# Reshaping a nanobody against TonB

The surface this nanobody covers on Sphingomonas TonB, an energy transducer, has two main parts: an exposed strand with aromatic and positively charged side chains, and a neighboring loop that runs into a short helix. Every structure here is predicted, and every change in binding is a computer's estimate rather than a measurement.

Target: PAPPAPPAPPAPPAPPTVSKAAGLRGNPGQYFGPDAYPPSAQREGAEGRVSAKLSIGTDGRVTDCSILSSSGNRALDDATCRISKARVRFTPAQDAAGNPIASSYTLNIRWQLPQE

Starting nanobody: QVQLVESGGGLVQAGGSLRLSCAASGLEFPPPAMGWFRQAPGKEREFVAAIYWDGRAEYADSVKGRFTISRDNSKNTQYLQMNSLKPEDTAVYYCAAPTEITVGGPPEFDYWGQGTQVTVSS

Structure prediction before any mutation:
Amino acid sequence: PAPPAPPAPPAPPAPPTVSKAAGLRGNPGQYFGPDAYPPSAQREGAEGRVSAKLSIGTDGRVTDCSILSSSGNRALDDATCRISKARVRFTPAQDAAGNPIASSYTLNIRWQLPQE
Amino acid sequence: QVQLVESGGGLVQAGGSLRLSCAASGLEFPPPAMGWFRQAPGKEREFVAAIYWDGRAEYADSVKGRFTISRDNSKNTQYLQMNSLKPEDTAVYYCAAPTEITVGGPPEFDYWGQGTQVTVSS
């Protein structure tokens, strides 16, 4: 007789139900002000738009940052993630019971050199 | 594609109230700010109110104390509660949102709704 088939692997756990989305805290200009421009990008005259996915922990801190759409300049992309991880804070997302839960947020940055 | 859809406009007598809604789709909610602007016939579009991503609100002087902006992040919707309406409030009201943070330059409201008419009769 054939041996019994192995049991199916367990289903992955369901994600928590989000009742309240994460909210950015503070003034974004404090973190992405004019002094945020990387000096190498400024010297090259580099500009561009970055779209980054931020992972937000239950304490509202950015735990990870991945580039969804590059500016075309590595210094600008790196600065977007570095500043997000170091300085940007959130009110964390909540489930229906009000418990903080992990979540994500898409951050869009336009790097624009000052006009004369 | 980002869409902002206003609703709740209409005809109301002076002293009355209306609540405008703006449902957003295609953008990460909340954006850095959401706002209301209005344009009366023959006039330039003017700022009415904004709610920022930390929940703080800002109002034009002409509407302070009468209008209240609020936001429901679970429904991707902002609201403008308009009380003690005056004929001078008659305008097309537009919902607006910036979707990006600008480094090196001023923020801009990049996306606009089609508008909802508010008419206040005397």
């Amino acid at each position: 007789p054939a041996p019994p088939a192995p049991p199916a692997p367990p289903a992955p756990p369901a994600p928590p139900t989000v009742s309240k989305a994460a909210g950015l805290r503070g003034n974004p200009g404090q973190y992405f002000g004019p002094d945020a421009y990387p000096p190498s990008a400024q010297r090259e005259g580099a500009e561009g738009r970055v779209s980054a996915k931020l992972s937000i922990g239950t304490d509202g801190r950015v735990t990870d940052c991945s580039i969804l759409s590059s500016s075309g300049n590595r210094a600008l992309d790196d600065a977007t993630c570095r500043i997000s991880k170091a300085r940007v804070r959130f009110t964390p997302a909540q489930d229906a019971a009000g418990n903080p839960i992990a979540s994500s947020y898409t951050l869009n940055i336009r790097w624009q050199l000052p006009q004369e | 594609q980002v869409q902002l859809v206003e609703s709740g406009g209409g005809l109301v007598q002076a002293g009355g109230s209306l609540r405008l809604s703006c449902a957003a789709s295609g953008l990460e909610f909340p954006p850095p700010a959401m706002g209301w602007f209005r344009q009366a016939p023959g006039k330039e579009r003017e700022f009415v109110a904004a709610i920022y991503w930390d929940g703080r609100a800002e109002y034009a002087d002409s509407v302070k104390g009468r209008f209240t902006i609020s936001r429901d992040n679970s429904k991707n919707t902002q609201y403008l509660q308009m009380n003690s309406l005056k004929p001078e409030d008659t305008a097309v009201y537009y919902c607006a949102a910036p979707t990006e943070i600008t480094v090196g330059g001023p923020p801009e409201f990049d996306y606009w709704g089609q508008g909802t008419q508010v008419t206040v009769s005397s």

Numbering is sequential along each chain, not an antibody scheme. At the start, the binder's CDR3 loop pairs its backbone with target Asn108, Arg110 and Gln112. CDR1 meets target Tyr105 and Thr106, while CDR2 covers target Leu24 through Pro28. Each mutant is built from the best design so far and compared with it.

## 1. What does leucine do at position 104?

Gly104→Leu, in CDR3, leaves predicted affinity about the same. Glycine only grazes target Gln112 and Pro114, whereas leucine rests against target Pro34, Tyr37 and Pro114. The added contact brings no clear benefit, and the starting design stays.

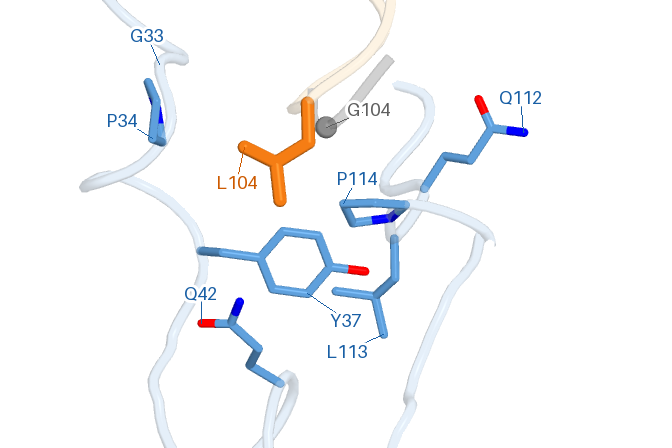
Gly104→Leu near target Pro34, Tyr37 and Pro114, with the old side chain gray, the new one orange and target residues blue. Dashes in these pictures mark polar contacts in a single prediction; the discussion ignores those that don't recur across predictions.

## 2. What happens with a smaller residue at 52?

Tyr52→Val, in CDR2, gives a predicted gain. Neither residue holds a steady target contact, so the effect is probably indirect. The binder shifts: its Phe29 settles against target Leu24 and Pro28, and its Pro31 backbone hydrogen-bonds to target Asn27. Some contacts go, including binder Glu28's with target Thr106. Val52 carries forward.

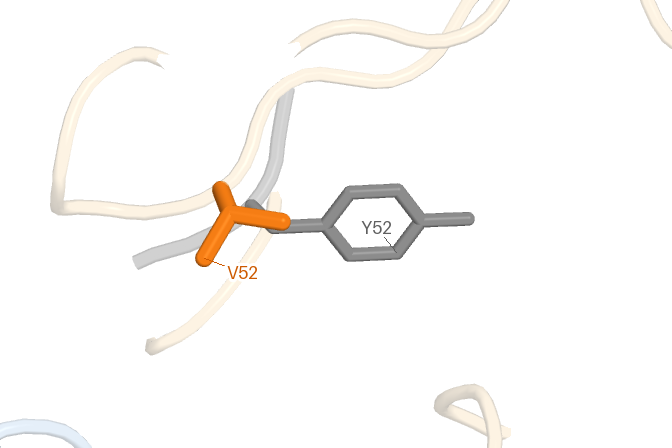
Tyr52→Val, with the old binder laid onto the new pose and no target residue close enough to draw.

## 3. How do glycine at 101 and alanine at 106 fare?

With Ile101→Gly and Pro106→Ala in CDR3, predicted affinity is far lower, and no reliable pose emerges. Isoleucine had nestled against target Pro28 and Ile109 while its backbone bonded to target Arg110; proline only brushed the target. Losing that hydrophobic anchor is a plausible cause, though both edits could also loosen the loop. Neither is kept.

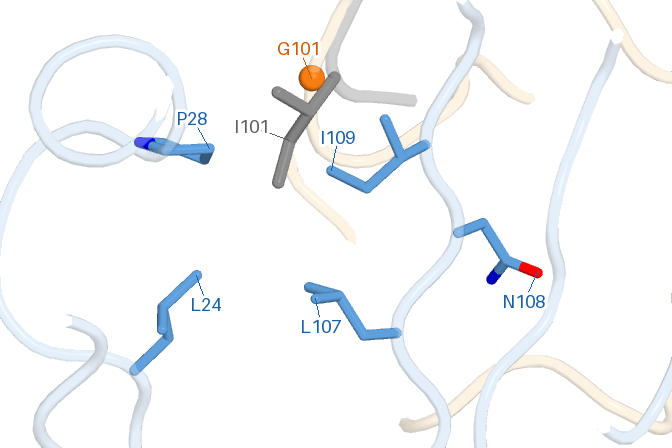
Ile101→Gly beside target Leu24, Pro28 and Ile109.

## 4. What about a polar residue at 104?

Gly104→Asn is predicted to be harmless, with no clear gain. Unlike glycine, asparagine hydrogen-bonds to target Gln112 and lies against target Pro34, Leu113 and Pro114. But the pose shifts, trading the binder's recent Phe29 and Pro31 contacts for others, which may offset those additions. Glycine stays.

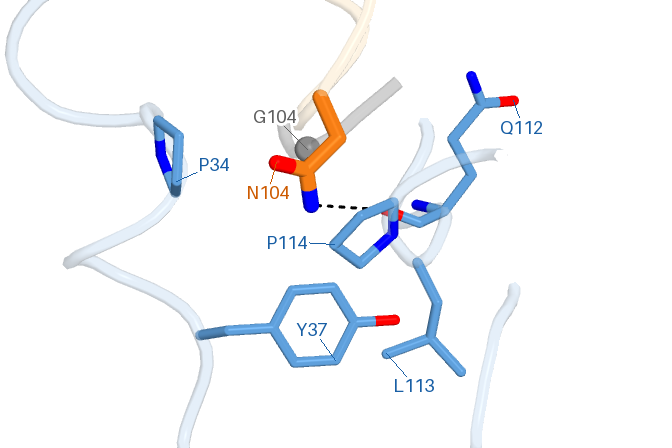
Gly104→Asn near target Pro34, Gln112, Leu113 and Pro114.

## 5. What do serines do at 32 and 104?

Pro32→Ser in CDR1 and Gly104→Ser in CDR3 bring a predicted loss, and the complex cannot be placed with confidence. Both original residues touched the target only lightly, so contacts explain little. Removing proline may relax CDR1, but the edits cannot be separated. Both are dropped.

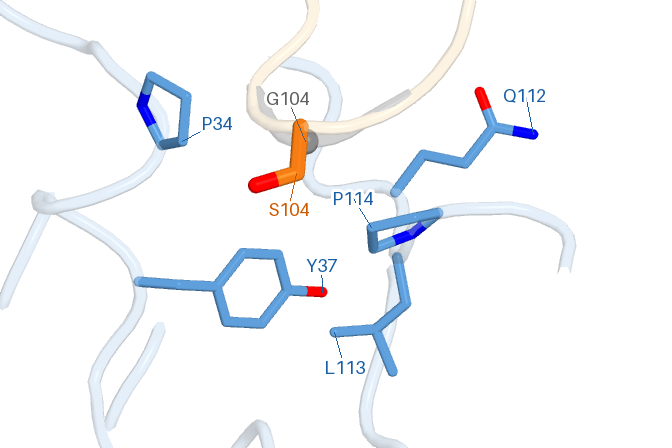
Gly104→Ser near target Pro34, Tyr37 and Gln112.

## 6. What follows from changing 29 and 102?

Phe29→Ser in CDR1, together with Thr102→Ile in CDR3, is predicted to be helpful. Phenylalanine lay on target Leu24 and Pro28. In the shifted pose, serine instead meets target Tyr105 and hydrogen-bonds to the backbone of target Thr106, while binder Pro30 gains a backbone bond to that tyrosine.

Isoleucine keeps threonine's contact with target Arg110 and adds target Gln112. The binder appears to hold the strand better at both ends, though neither edit can claim the gain alone. Both carry forward.

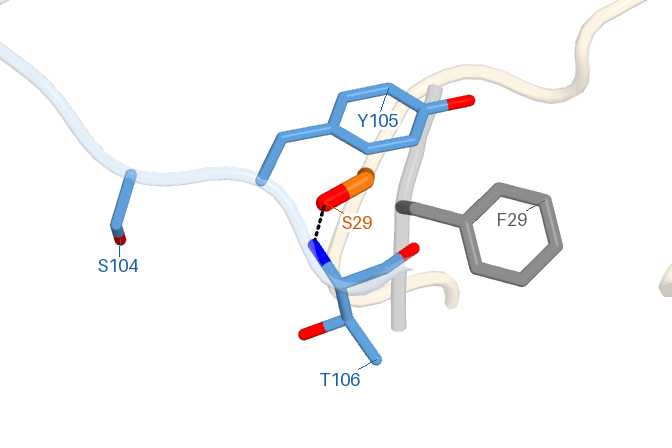
Phe29→Ser beside target Tyr105 and Thr106, with the old binder laid onto the new pose.

## 7. How does leucine fare at 32?

Predicted affinity is lower with Pro32→Leu. Leucine turns proline's glancing contacts with target Leu24 and Tyr105 into real packing. However, the binder moves, and its Glu100 stops packing against target Arg49, a distant cost that may outweigh the local benefit. Proline stays.

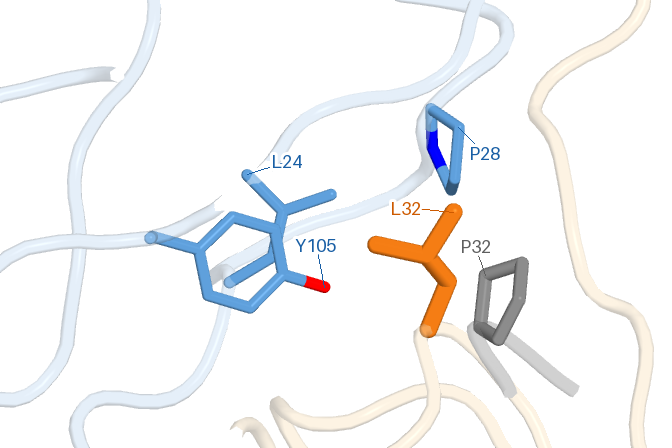
Pro32→Leu among target Leu24, Pro28 and Tyr105.

## 8. What about valine at 30 and serine at 103?

Pro30→Val in CDR1 and Val103→Ser in CDR3 make no clear difference to predicted affinity. Valine retains proline's backbone bond to target Tyr105 but loses its packing. Serine still sits against target Phe32 and Trp111 and keeps the backbone bond to target Arg110. The pose shifts, yet these strand bonds survive, perhaps explaining the tolerance. Neither edit is adopted.

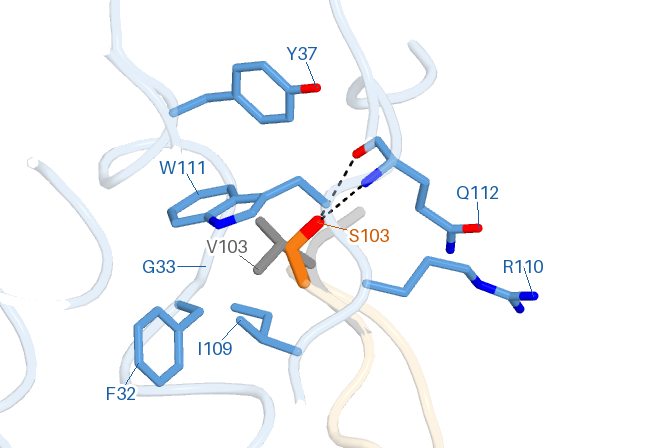
Val103→Ser near target Phe32, Arg110, Trp111 and Gln112.

## 9. What happens when 28, 102 and 108 change together?

Glu28→Thr, Ile102→Thr and Glu108→Arg are predicted to be harmful as a set. Binder Glu108, in CDR3, had a salt bridge with target Arg110; arginine instead puts positive charge near both that residue and target Arg49. Repulsion is a likely contributor, but binder Thr102 also loses packing on target Arg110, and Thr28 loses a faint contact with target Thr106. All are discarded.

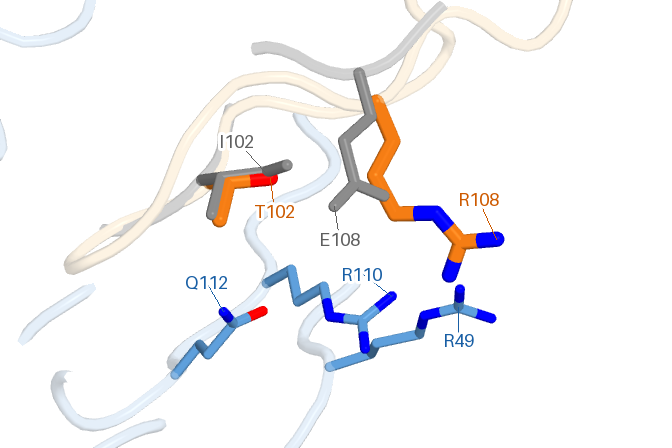
Ile102→Thr and Glu108→Arg near target Arg49, Arg110 and Gln112.

## 10. What does threonine do at 29?

Ser29→Thr produces a predicted loss. Threonine still touches target Tyr105, but the pose shifts and the hydrogen bond to target Thr106 disappears. Its extra methyl group may keep the hydroxyl from lining up. Serine stays.

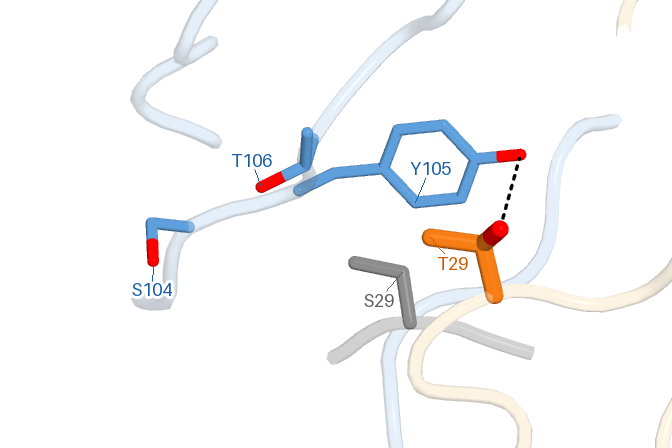
Ser29→Thr beside target Ser104, Tyr105 and Thr106.

## 11. And glycine at 29?

Ser29→Gly lowers predicted affinity. The binder shifts, and glycine merely grazes target Ala21, losing both the Tyr105 packing and the Thr106 bond on the target. Taken with threonine, this suggests the site rewards a well-placed hydroxyl rather than smallness alone. Serine is retained.

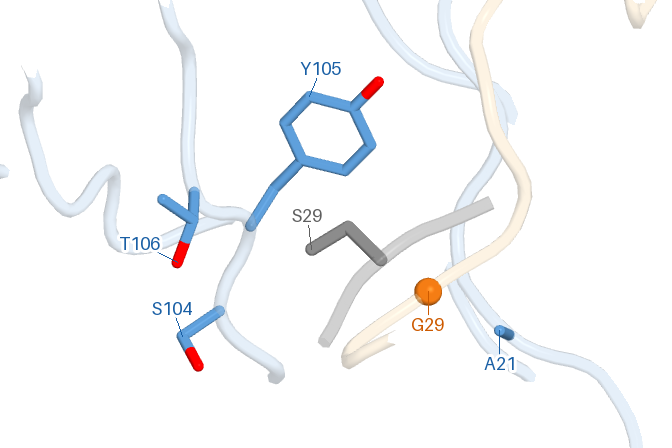
Ser29→Gly near target Ala21, Tyr105 and Thr106.

## 12. What comes of editing 29, 101 and 103?

Ser29→Asn, Ile101→Tyr and Val103→Gly cause a large predicted loss, leaving no trustworthy pose. All three originals hydrogen-bonded to the target strand. Tyrosine may be too bulky beside target Pro28 and Ile109, and glycine offers no side chain to target Phe32 and Trp111. The blame cannot be divided, and none is kept.

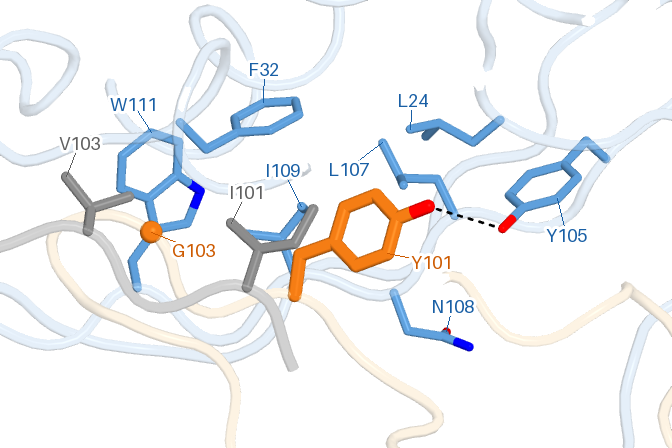
Ile101→Tyr and Val103→Gly near target Phe32, Ile109 and Trp111.

## 13. How do tyrosine at 53 and leucine at 99 fare?

With Trp53→Tyr in CDR2 and Thr99→Leu in CDR3, predicted affinity is much higher. Tryptophan lay against target Gly23 and Leu24. Tyrosine keeps the first contact, reaches target Thr91 and hydrogen-bonds to the backbone of target Ala21, a job suited to the hydroxyl at its tip.

Leucine only skims target Asn108, where threonine made a backbone bond. The contacts thus point toward tyrosine, although it is not tested alone. Both edits carry forward.

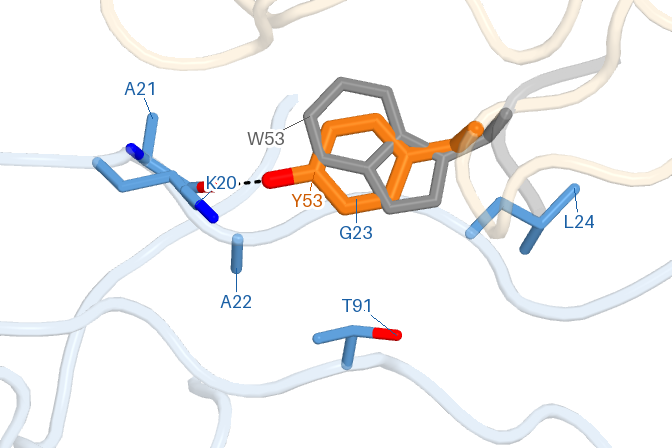
Trp53→Tyr near target Ala21, Gly23, Leu24 and Thr91.

## 14. What does a larger residue do at 33?

Ala33→Leu, in CDR1, is predicted to be harmless but no improvement. Neither side chain makes steady contact with the target, and alanine stays.

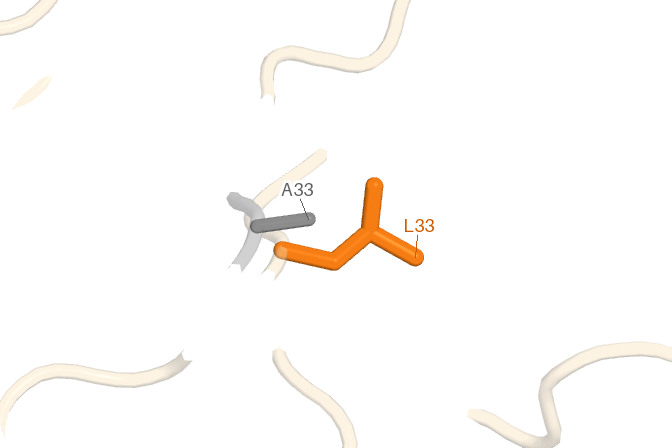
Ala33→Leu, with no target residue close enough to draw.

## 15. What about leucines at 32 and 33 with threonine at 28?

Glu28→Thr, Pro32→Leu and Ala33→Leu lead to far lower predicted affinity. Threonine loses glutamate's hydrogen bond to target Thr106. Binder Leu32 trades target Leu24 for Tyr105 while staying on target Pro28, and Leu33 finds no steady partner. The pose also shifts, pulling binder Tyr53 from target Ala21 and Thr91, which may account for much of the loss. The set is dropped.

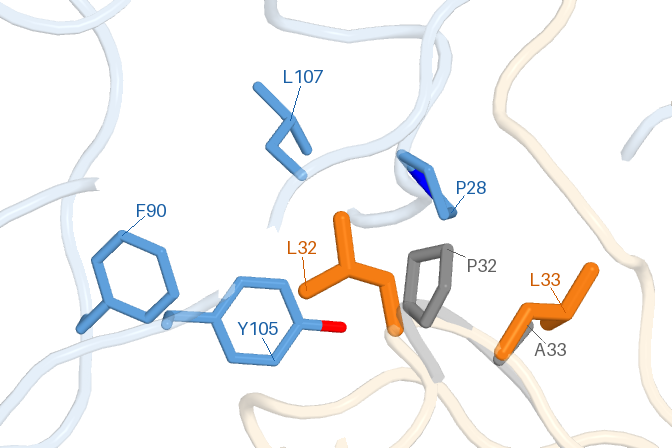
Pro32→Leu and Ala33→Leu near target Pro28 and Tyr105, with the old binder laid onto the new pose.

## 16. And those leucines with glycine at 56?

Pro32→Leu, Ala33→Leu and Arg56→Gly yield a predicted gain. Binder Leu32 keeps proline's contacts with target Leu24 and Pro28 and adds target Tyr105, while Leu33 now reaches target Pro28. In CDR2, glycine gives up arginine's faint contacts with target Gly26 and Asn27, and binder Val52 and Asp54 come to rest on target Gly26 and Arg25, respectively.

Removing arginine may let CDR2 settle closer. But this mutant also keeps Glu28, unlike the previous one, so glycine's share is uncertain. All three edits are kept.

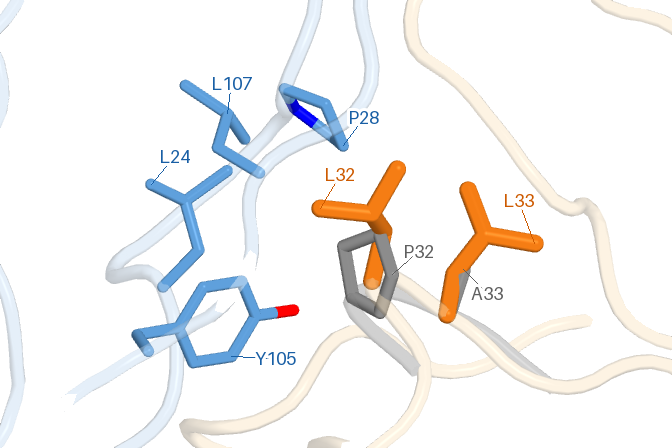
Pro32→Leu and Ala33→Leu among target Leu24, Pro28, Tyr105 and Leu107.

## What does this TonB surface want?

That last mutant is the best overall, with a confidently modelled interface and much higher predicted affinity than the start.

Final nanobody: QVQLVESGGGLVQAGGSLRLSCAASGLESPPLLMGWFRQAPGKEREFVAAIVYDGGAEYADSVKGRFTISRDNSKNTQYLQMNSLKPEDTAVYYCAAPLEIIVGGPPEFDYWGQGTQVTVSS

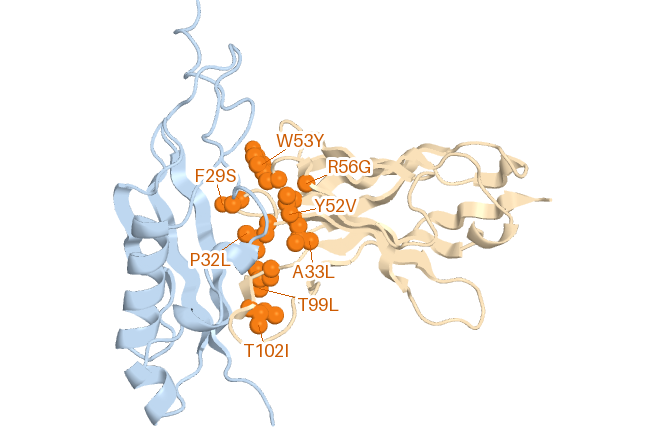
The final complex, with the target pale blue, the binder pale orange and side chains that differ from the start as orange spheres.

The predictions favor a binder that holds the target strand at both ends. In CDR3, Ile101 and Val103 pair their backbones with it and lay medium-sized hydrophobic side chains against target Pro28, Phe32, Ile109 and Trp111, although serine is tolerated at 103 in one combination. Binder Ile102 lies along target Arg110, and acidic Glu100 and Glu108 complement the target's arginines. In CDR1, Glu28 and the small hydroxyl-bearing Ser29 bond to target Thr106, with Pro30 against target Tyr105.

Over the target loop, the favored design has tyrosine at binder position 53, accompanied by Leu99, and compact Val52. Leucines at 32 and 33 cover target Pro28, but show a predicted benefit only in the combination with Gly56 and Glu28.

The predictions argue against replacing Ser29 and, less directly, against positive charge facing target Arg49 and Arg110 or glycine or tyrosine at binder position 101. Extra contacts at binder position 104 bring no clear predicted gain, and new packing deserves caution whenever it pulls the binder off its existing anchors.